# Substitutions in a minibinder against a Bacteroidales DUF4827 protein

The target is a DUF4827 domain-containing protein from Bacteroidales: MKLSHLCLLTVAGIASAASFSSCDNGKSYADLLTEETHAVNYYLSNHRVVDEIPADSVFEYGADAPYYRIDEDSNLYMQVINPGTPDNKVEDDELIYFRYTRYNLKYYFDTDEMVGSGNSNNMNINATSFRFGNTMLSSASQYGMGIQEPLKFLGVDCEVNLVVKSQLGPTDDIAAVVPYMYNLRYFRQPY

The starting minibinder has 65 residues: NDDDDDAFVSEAALDKLLEIYEQAKAIVERSGGKEAGMSDEERLIVKAQLSPRFVELLSNLLARR

The two are predicted to dock like this:
């Protein structure tokens, strides 16, 4: 038995006192999840929202398009800006490059400011990438699986605005319980 | 290209995820996996941390550690 296992057993006994301090900044994980949902709803309240995917998979698109709820657990909402080319569909495990700008929705909830970050308009920063549907690669945890989901419905050359709750986001966002709104474009080449 | 060795995963973030995941497991064990045995807060935690997609992702992340 390693020393770390012995220390874990000892710490478990002392960690009973840590349950007294388990609330980071006075908030439980459940509180953080509730605040996340409030922040997402605050953003979505300014948009038309559709709770189901169109039966024919034909989305409204453009600046006035609604956000569609595209997952069963309400972790993803997608506004289609450009659906791309219908026949330009991604294949499983295909290498896809993407550019994004993302906005912290808890920050937006607190301040009414949409402050973007990412690589969308800075060509001095390389495009980021993933292999579609590949959960084994570090890119799955680094960027989250949520940003891959639009490609299940749209052409690779699409552009979307995507609200991503923390559970389908990067590992850091999962831990901090932070939802983001992403503007996303995808490519088969590293533009 | 798809170089996994360049992965950017905070050790502190991973430790926090494991702590939250263990909370969810403890709730399921105590409640026998039944929603009726859970409070609203407990259901929220379990839904967040024990979804099939999250469990798979967490498993893969831990396998790389």
């Amino acid at each position: 038995m390693k020393l770390s296992h012995l220390c874990l057993l000892t710490v478990a006994g002392i960690a009973s006192a840590a349950s007294f301090s388990s609330c980071d900044n006075g908030k439980s994980y459940a509180d953080l999840l509730t605040e996340e949902t409030h922040a997402v709803n605050y953003y979505l309240s300014n948009h038309r929202v559709v709770d189901e995917i169109p039966a024919d998979s034909v989305f409204e698109y453009g600046a006035d398009a609604p956000y569609y709820r595209i997952d069963e657990d309400s972790n993803l909402y997608m506004q289609v800006i450009n659906p791309g080319t219908p026949d330009n569909k991604v294949e499983d495990d295909e290498l896809i490059y993407f550019r994004y700008t993302r906005y912290n929705l808890k920050y937006y909830f607190d301040t009414d400011e949409m402050v973007g970050s990412g690589n969308s308009n800075n060509m001095n920063i390389n495009a980021t990438s993933f292999r579609f549907g590949n959960t084994m690669l570090s890119s799955a945890s680094q960027y989250g699986m949520g940003i891959q989901e639009p490609l299940k419905f749209l052409g690779v050359d699409c552009e979307v605005n995507l609200v991503v709750k923390s559970q389908l986001g990067p590992t850091d966002d999962i831990a901090a319980v932070v939802p983001y709104m992403y503007n996303l474009r995808y490519f088969r080449q590293p533009y | 290209n798809d170089d996994d060795d360049d992965a950017f995963v905070s050790e502190a973030a991973l430790d926090k995820l494991l702590e939250i995941y263990e909370q969810a497991k403890a709730i399921v064990e105590r409640s026998g996996g039944k929603e009726a045995g859970m409070s609203d807060e407990e259901r929220l935690i379990v839904k967040a941390q024990l979804s099939p997609r999250f469990v798979e992702l967490l498993s893969n992340l831990l396998a790389r550690r």

On the target, the site includes a helix carrying Tyr29, Ala30, Asp31 and Leu33, the loop residue Asp73, a loop and helix running from Thr135 to Met145, and the stretch from Gln167 to Ala175. All structures and effects here come from computation, not from experiment. Each design is made from the best one so far, called the template. The first template is the starting binder, which cannot be placed reliably on the target.

Design 1. When Ile20→Phe and Gln23→Lys are introduced into the template, predicted binding is weakened. They add an aromatic ring and a positive charge to binder helix 1. Neither version has a dependable binding mode, so contacts cannot explain the loss, and the pair is dropped.

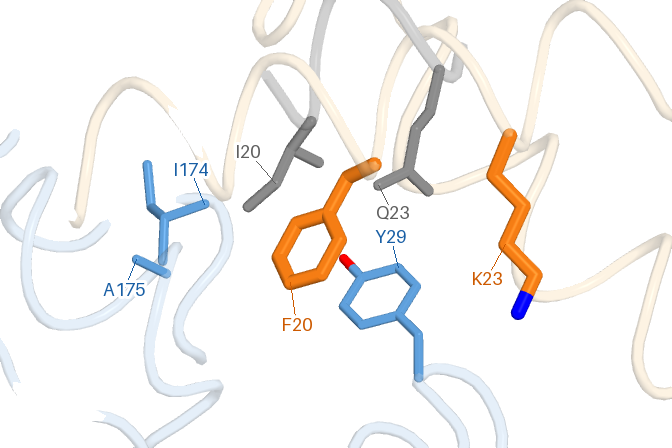
Ile20→Phe and Gln23→Lys, with old side chains in gray, new ones in orange, and target Tyr29, Ile174 and Ala175 in blue. Throughout, dashed lines are the polar contacts of just the one model drawn; a bond that most other predictions lack is treated as absent in the text.

Design 2. The pair Glu41→Asp and Ile45→Thr is predicted to enhance affinity. The binder now takes up a defined position, with Asp41 of helix 2 against target Ala30 and Thr45 against target Tyr29. Shorter side chains may let the helices approach more closely, even though Asp41 sits near the like charge of target Asp31. Neither substitution can be credited alone, and both enter the template.

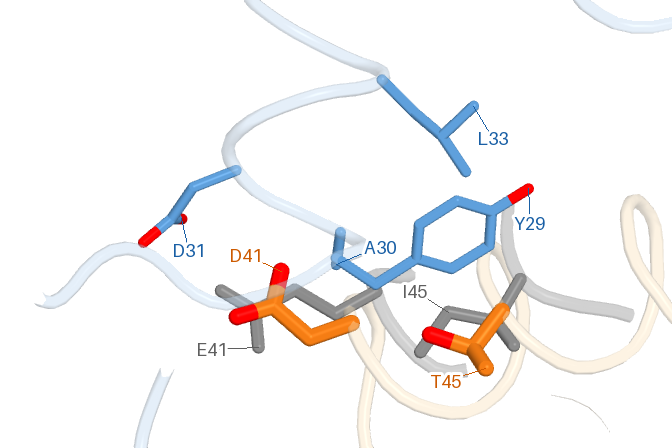
Glu41→Asp and Ile45→Thr with target Tyr29, Ala30, Asp31 and Leu33.

Design 3. For Arg53→Trp, the computed change in binding is an increase. In binder helix 3, the arginine lay against target Leu168, whereas the tryptophan rests on Thr135 and Met145. A broad ring probably suits this partly nonpolar patch better than a flexible, charged chain. Binder Lys47 also reaches target Asp73, while binder Val9 and Leu61 leave target Ser141 and the backbone of binder Phe8 loses its hydrogen bond to Gln142. Trp53 is carried forward.

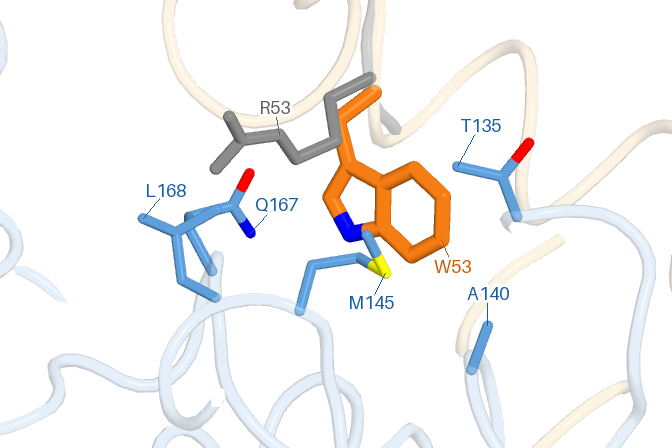
Arg53→Trp, with the old binder laid onto the new pose, among target Thr135, Ala140, Met145, Gln167 and Leu168.

Design 4. Introduced into the template, Ile20→Lys and Ala48→Ile produce a large loss in predicted binding. Both original residues touched target Tyr29, and Ala48, in helix 2, also touched Gln167. The variant no longer docks convincingly. Either the new charge or the extra bulk could be responsible, and neither is kept.

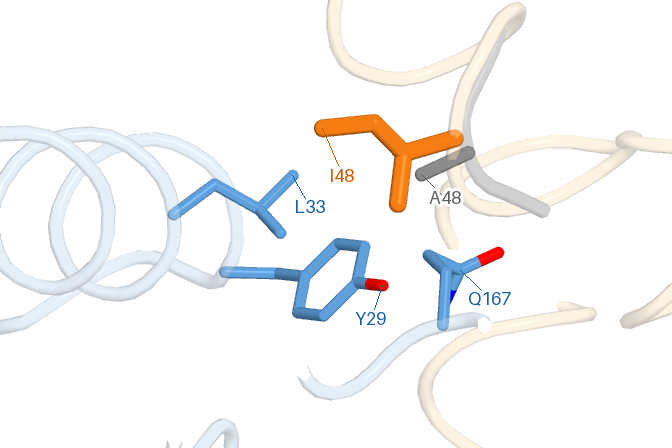
Ala48→Ile, with the variant laid onto the earlier design's pose, beside target Tyr29, Leu33 and Gln167.

Design 5. When Asn60→Arg is introduced, modelled binding is greatly weakened. The asparagine, in helix 3, hydrogen-bonded to the backbone of target Thr135 and leaned on Met136. Arginine still touches Met136 but bonds to that residue's backbone instead, and the binder shifts, bringing its Trp53 onto target Ala140. The longer side chain may fit this template only by displacing it. Asn60 stays.

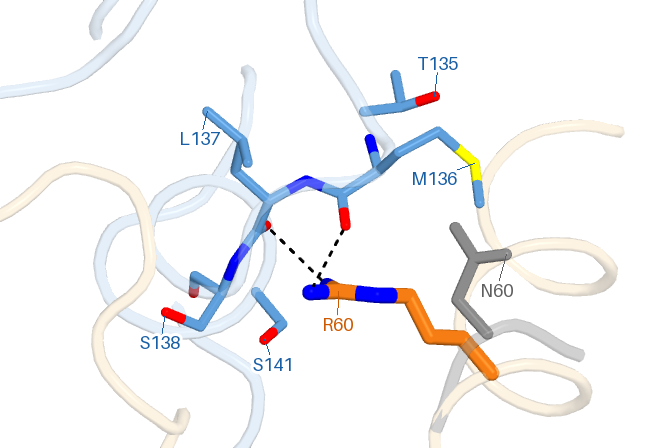
Asn60→Arg with target Thr135 through Ser138 and Ser141.

Design 6. Ala7→Phe with Ile20→Lys is predicted to reduce affinity sharply. Ala7, in the binder's N-terminal loop, sat against target Ser138, and Ile20 against Tyr29. With both replaced, no reliable placement remains to show which is at fault. The template is unchanged.

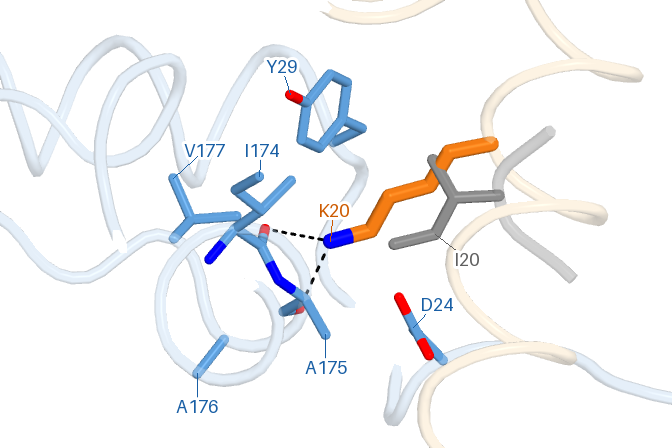
Ile20→Lys with target Asp24, Tyr29 and Ile174 through Val177.

Design 7. For Lys25→Phe, the computed change in binding is a large decrease. This helix 1 lysine had no persistent contact with the target, yet the variant loses its defined position. The contacts do not explain the result, and Lys25 is retained.

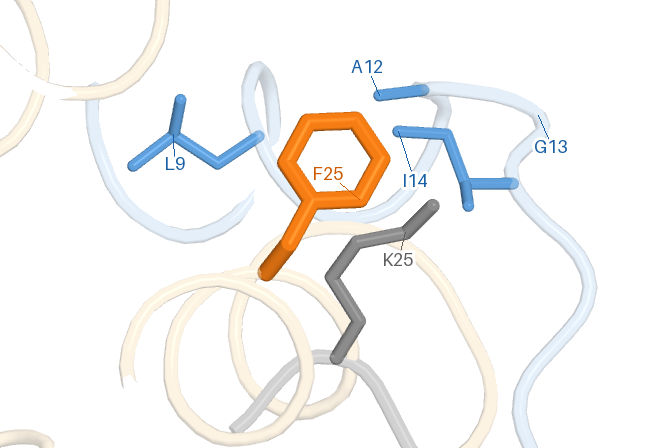
Lys25→Phe, with the variant laid onto the earlier design's pose, and target Leu9, Ala12, Gly13 and Ile14.

Design 8. Introduced alone, Ala48→Ile produces a large loss in predicted binding and is discarded. The alanine methyl fitted against target Tyr29 and Gln167, whereas the isoleucine variant cannot be placed with confidence. The space is probably too tight for a branched side chain, which would be enough to account for design 4.

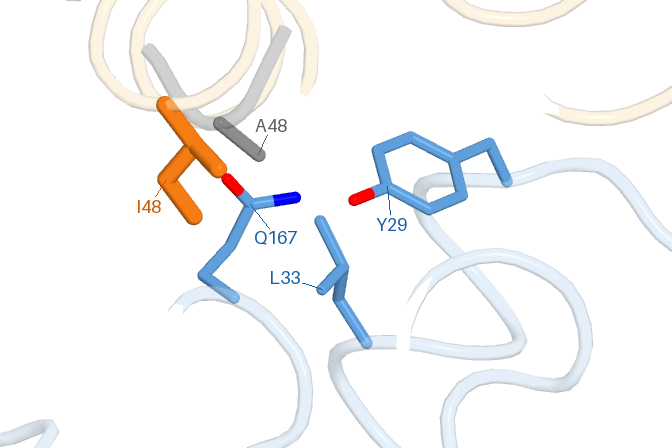
Ala48→Ile with target Tyr29, Leu33 and Gln167.

Design 9. When Ala7→Phe and Gln49→Ala are introduced, predicted binding is greatly improved. Where Ala7 reached only target Ser138, the phenyl ring lies across Ser138, Ser141 and Gln142. In helix 2, Gln49 had packed against and hydrogen-bonded to target Tyr29, which Ala49 only grazes. Binder Arg64 gains a hydrogen bond to the backbone of target Leu137, and the backbone of binder Asp5 loses one to Ser138. The gain could reflect more buried surface at position 7, less crowding at 49, or both. Both substitutions join the template.

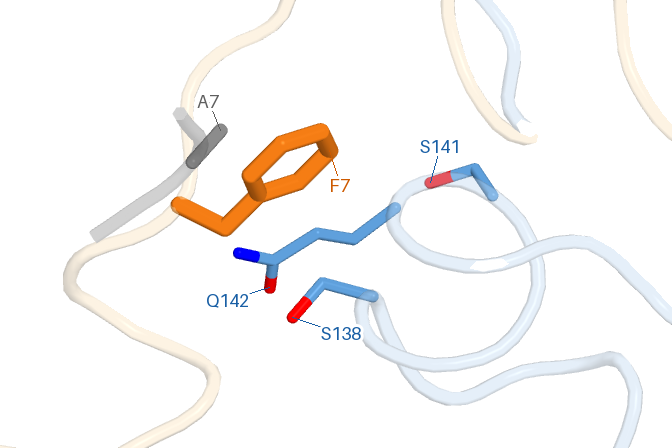
Ala7→Phe with target Ser138, Ser141 and Gln142.

Design 10. On the updated template, Ala48→Ile is predicted to reduce affinity severely. Isoleucine keeps the contacts with target Tyr29 and Gln167 and adds Leu33, but the binder moves. Its Trp53 leaves target Thr135 and Met145 for Gln167 and Ile174, its Glu56 loses a hydrogen bond to Thr135, and its Gln23 gains one to the Tyr29 backbone. Bulk on helix 2 seems to unseat helix 3, and Ala48 stays.

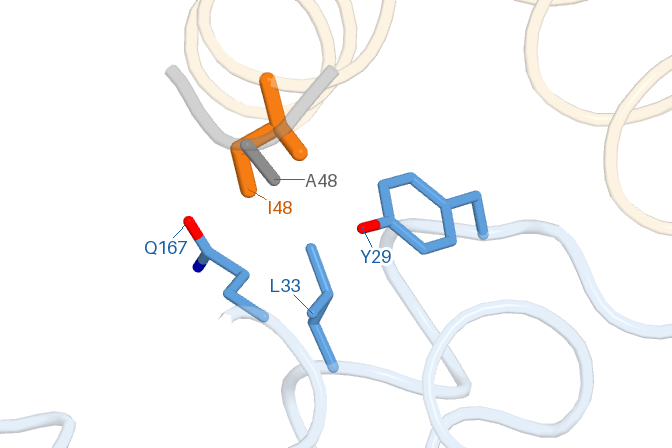
Ala48→Ile beside target Tyr29, Leu33 and Gln167.

Design 11. For Ala48→Ile with Leu57→Val, the computed change in binding is a steep decrease. Ile48 again adds target Leu33, and position 57, in helix 3, trades target Ser141 for Thr171. In the shifted complex, binder Gln23 bonds to the target's Tyr29 backbone and Trp53 meets Ala140, but binder Glu56, Asn60 and Arg64 lose hydrogen bonds to the target's Thr135–Leu137 loop. The smaller valine does not appear to offset Ile48, and both are dropped.

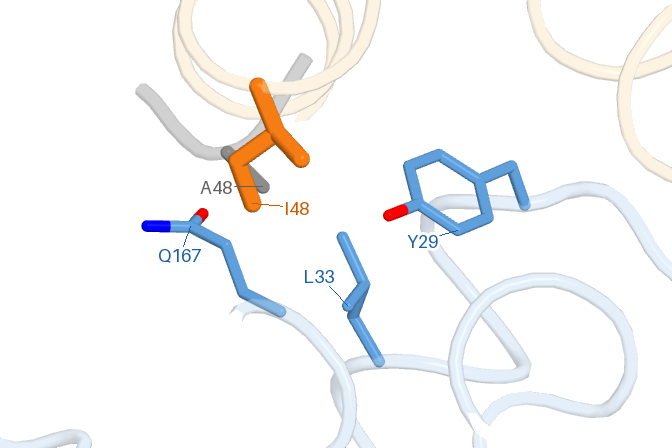
Ala48→Ile shown with target Tyr29, Leu33 and Gln167.

Design 12. Introduced into the template, Ile20→Lys produces essentially no net change in predicted binding and is not adopted. Like isoleucine, lysine lies against target Tyr29, presumably through its methylene groups, and it adds a hydrogen bond to the Ala175 backbone. Binder Glu19 also meets target Phe20. This sequence differs from design 6 only in having alanine at 49, so Gln49→Ala matters, at least alongside Phe7 and Lys20.

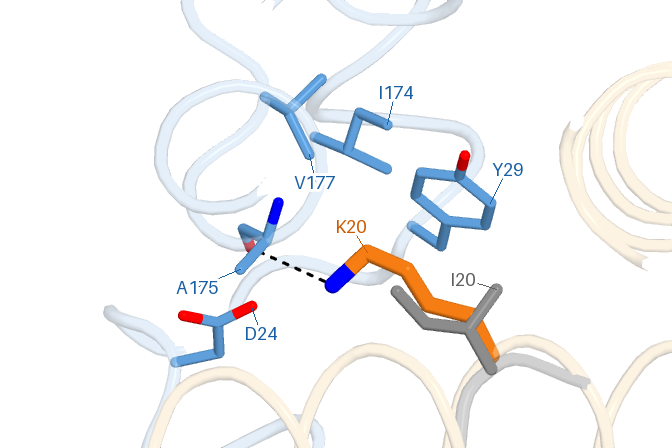
Ile20→Lys with target Asp24, Tyr29, Ile174, Ala175 and Val177.

Design 13. When Gln23→Glu and Asn60→Arg are introduced, modelled binding is left about the same. Position 23 only brushes the target in either form. Arg60 keeps the hydrogen bond to the target's Thr135 backbone and adds contact with Met136. The binder shifts, so its Trp53 and Leu57 reach target Ala140 and Thr171, its Glu56 and Arg64 lose hydrogen bonds to the target loop, and its Glu19 nears the like-charged Asp24. Keeping the Thr135 backbone bond may be why arginine fares better than in design 5, though the surrounding sequence also differs. Neither substitution is kept.

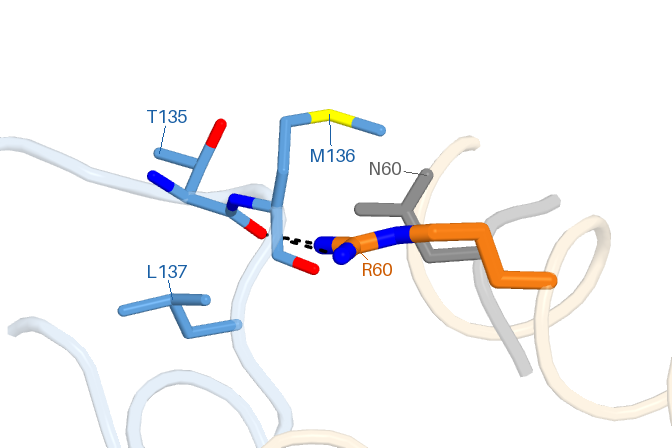
Asn60→Arg with target Thr135, Met136 and Leu137.

Design 14. Glu22→Val with Glu56→Arg is predicted to be affinity-neutral. Position 22, in helix 1, makes no lasting target contact either way. Arg56 gives up the glutamate's hydrogen bond to target Thr135 and merely skims Thr135 and Met136, while binder Trp53 picks up Ala140. That bond therefore looks dispensable, and the template stands.

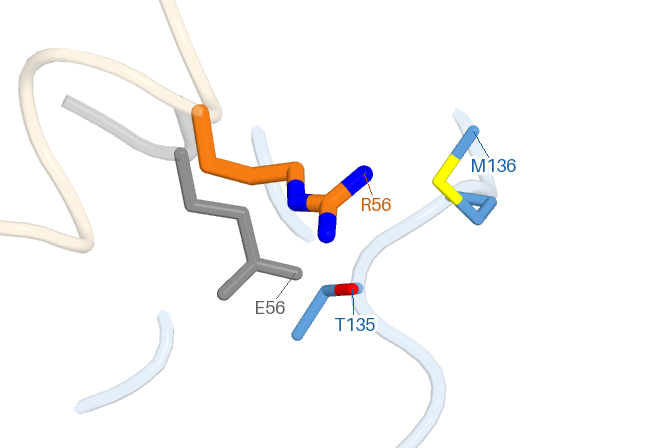
Glu56→Arg with target Thr135 and Met136.

Design 15. For Asp2→Tyr with Ile20→Glu, the computed change in binding is a decrease. Loop position 2 has no stable target contact before or after. Glu20 still touches target Tyr29, but binder Thr45 and Ala48 come away from that residue, and the backbone of binder Asp4 loses its hydrogen bond to target Ser138. A carboxylate may disturb the packing around Tyr29, although its effect is not isolated. Both substitutions are dropped.

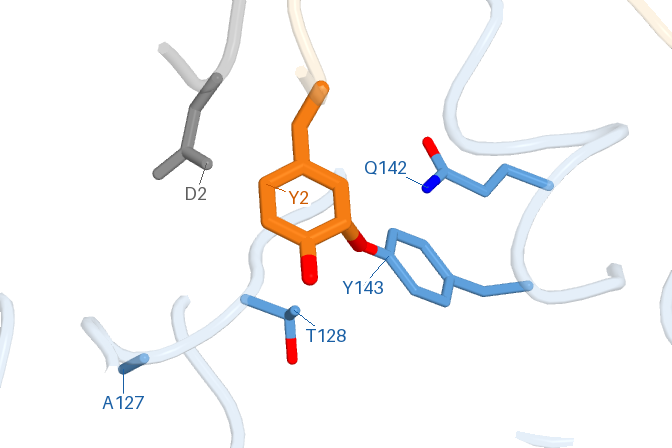
Asp2→Tyr with target Ala127, Thr128, Gln142 and Tyr143.

The best overall is design 9, which carries Ala7→Phe, Glu41→Asp, Ile45→Thr, Gln49→Ala and Arg53→Trp. It has a confidently modelled interface and is predicted to bind far better than the starting binder.

Its sequence is: NDDDDDFFVSEAALDKLLEIYEQAKAIVERSGGKEAGMSDDERLTVKAALSPWFVELLSNLLARR

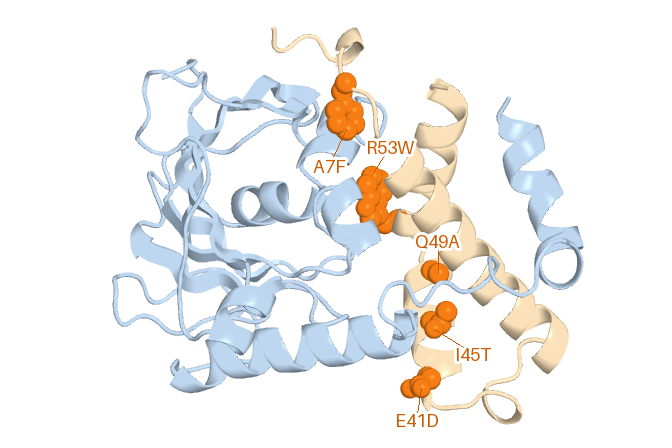
The final complex, with the target in pale blue, the binder in pale orange and side chains that differ from the start as orange spheres.

Against this target, the predictions favor small side chains where binder helix 2 meets the Tyr29 helix: Asp41, Thr45, Ala49 and especially Ala48. Binder Lys47 adds a salt bridge to target Asp73. Position 20 needs a side chain that can lie against Tyr29, with isoleucine and lysine about equal in the final background.

Elsewhere they favor aromatic rings, with Trp53 on target Thr135 and Met145, and Phe7, never tested alone, on Ser138, Ser141 and Gln142. Binder Leu17 and Phe54 cover target Ile174, while Asn60 and Arg64 hydrogen-bond to the backbone of the target's Thr135–Leu137 loop. The predictions argue against isoleucine at 48 and phenylalanine at 25, and less firmly against glutamate at 20 and arginine at 60.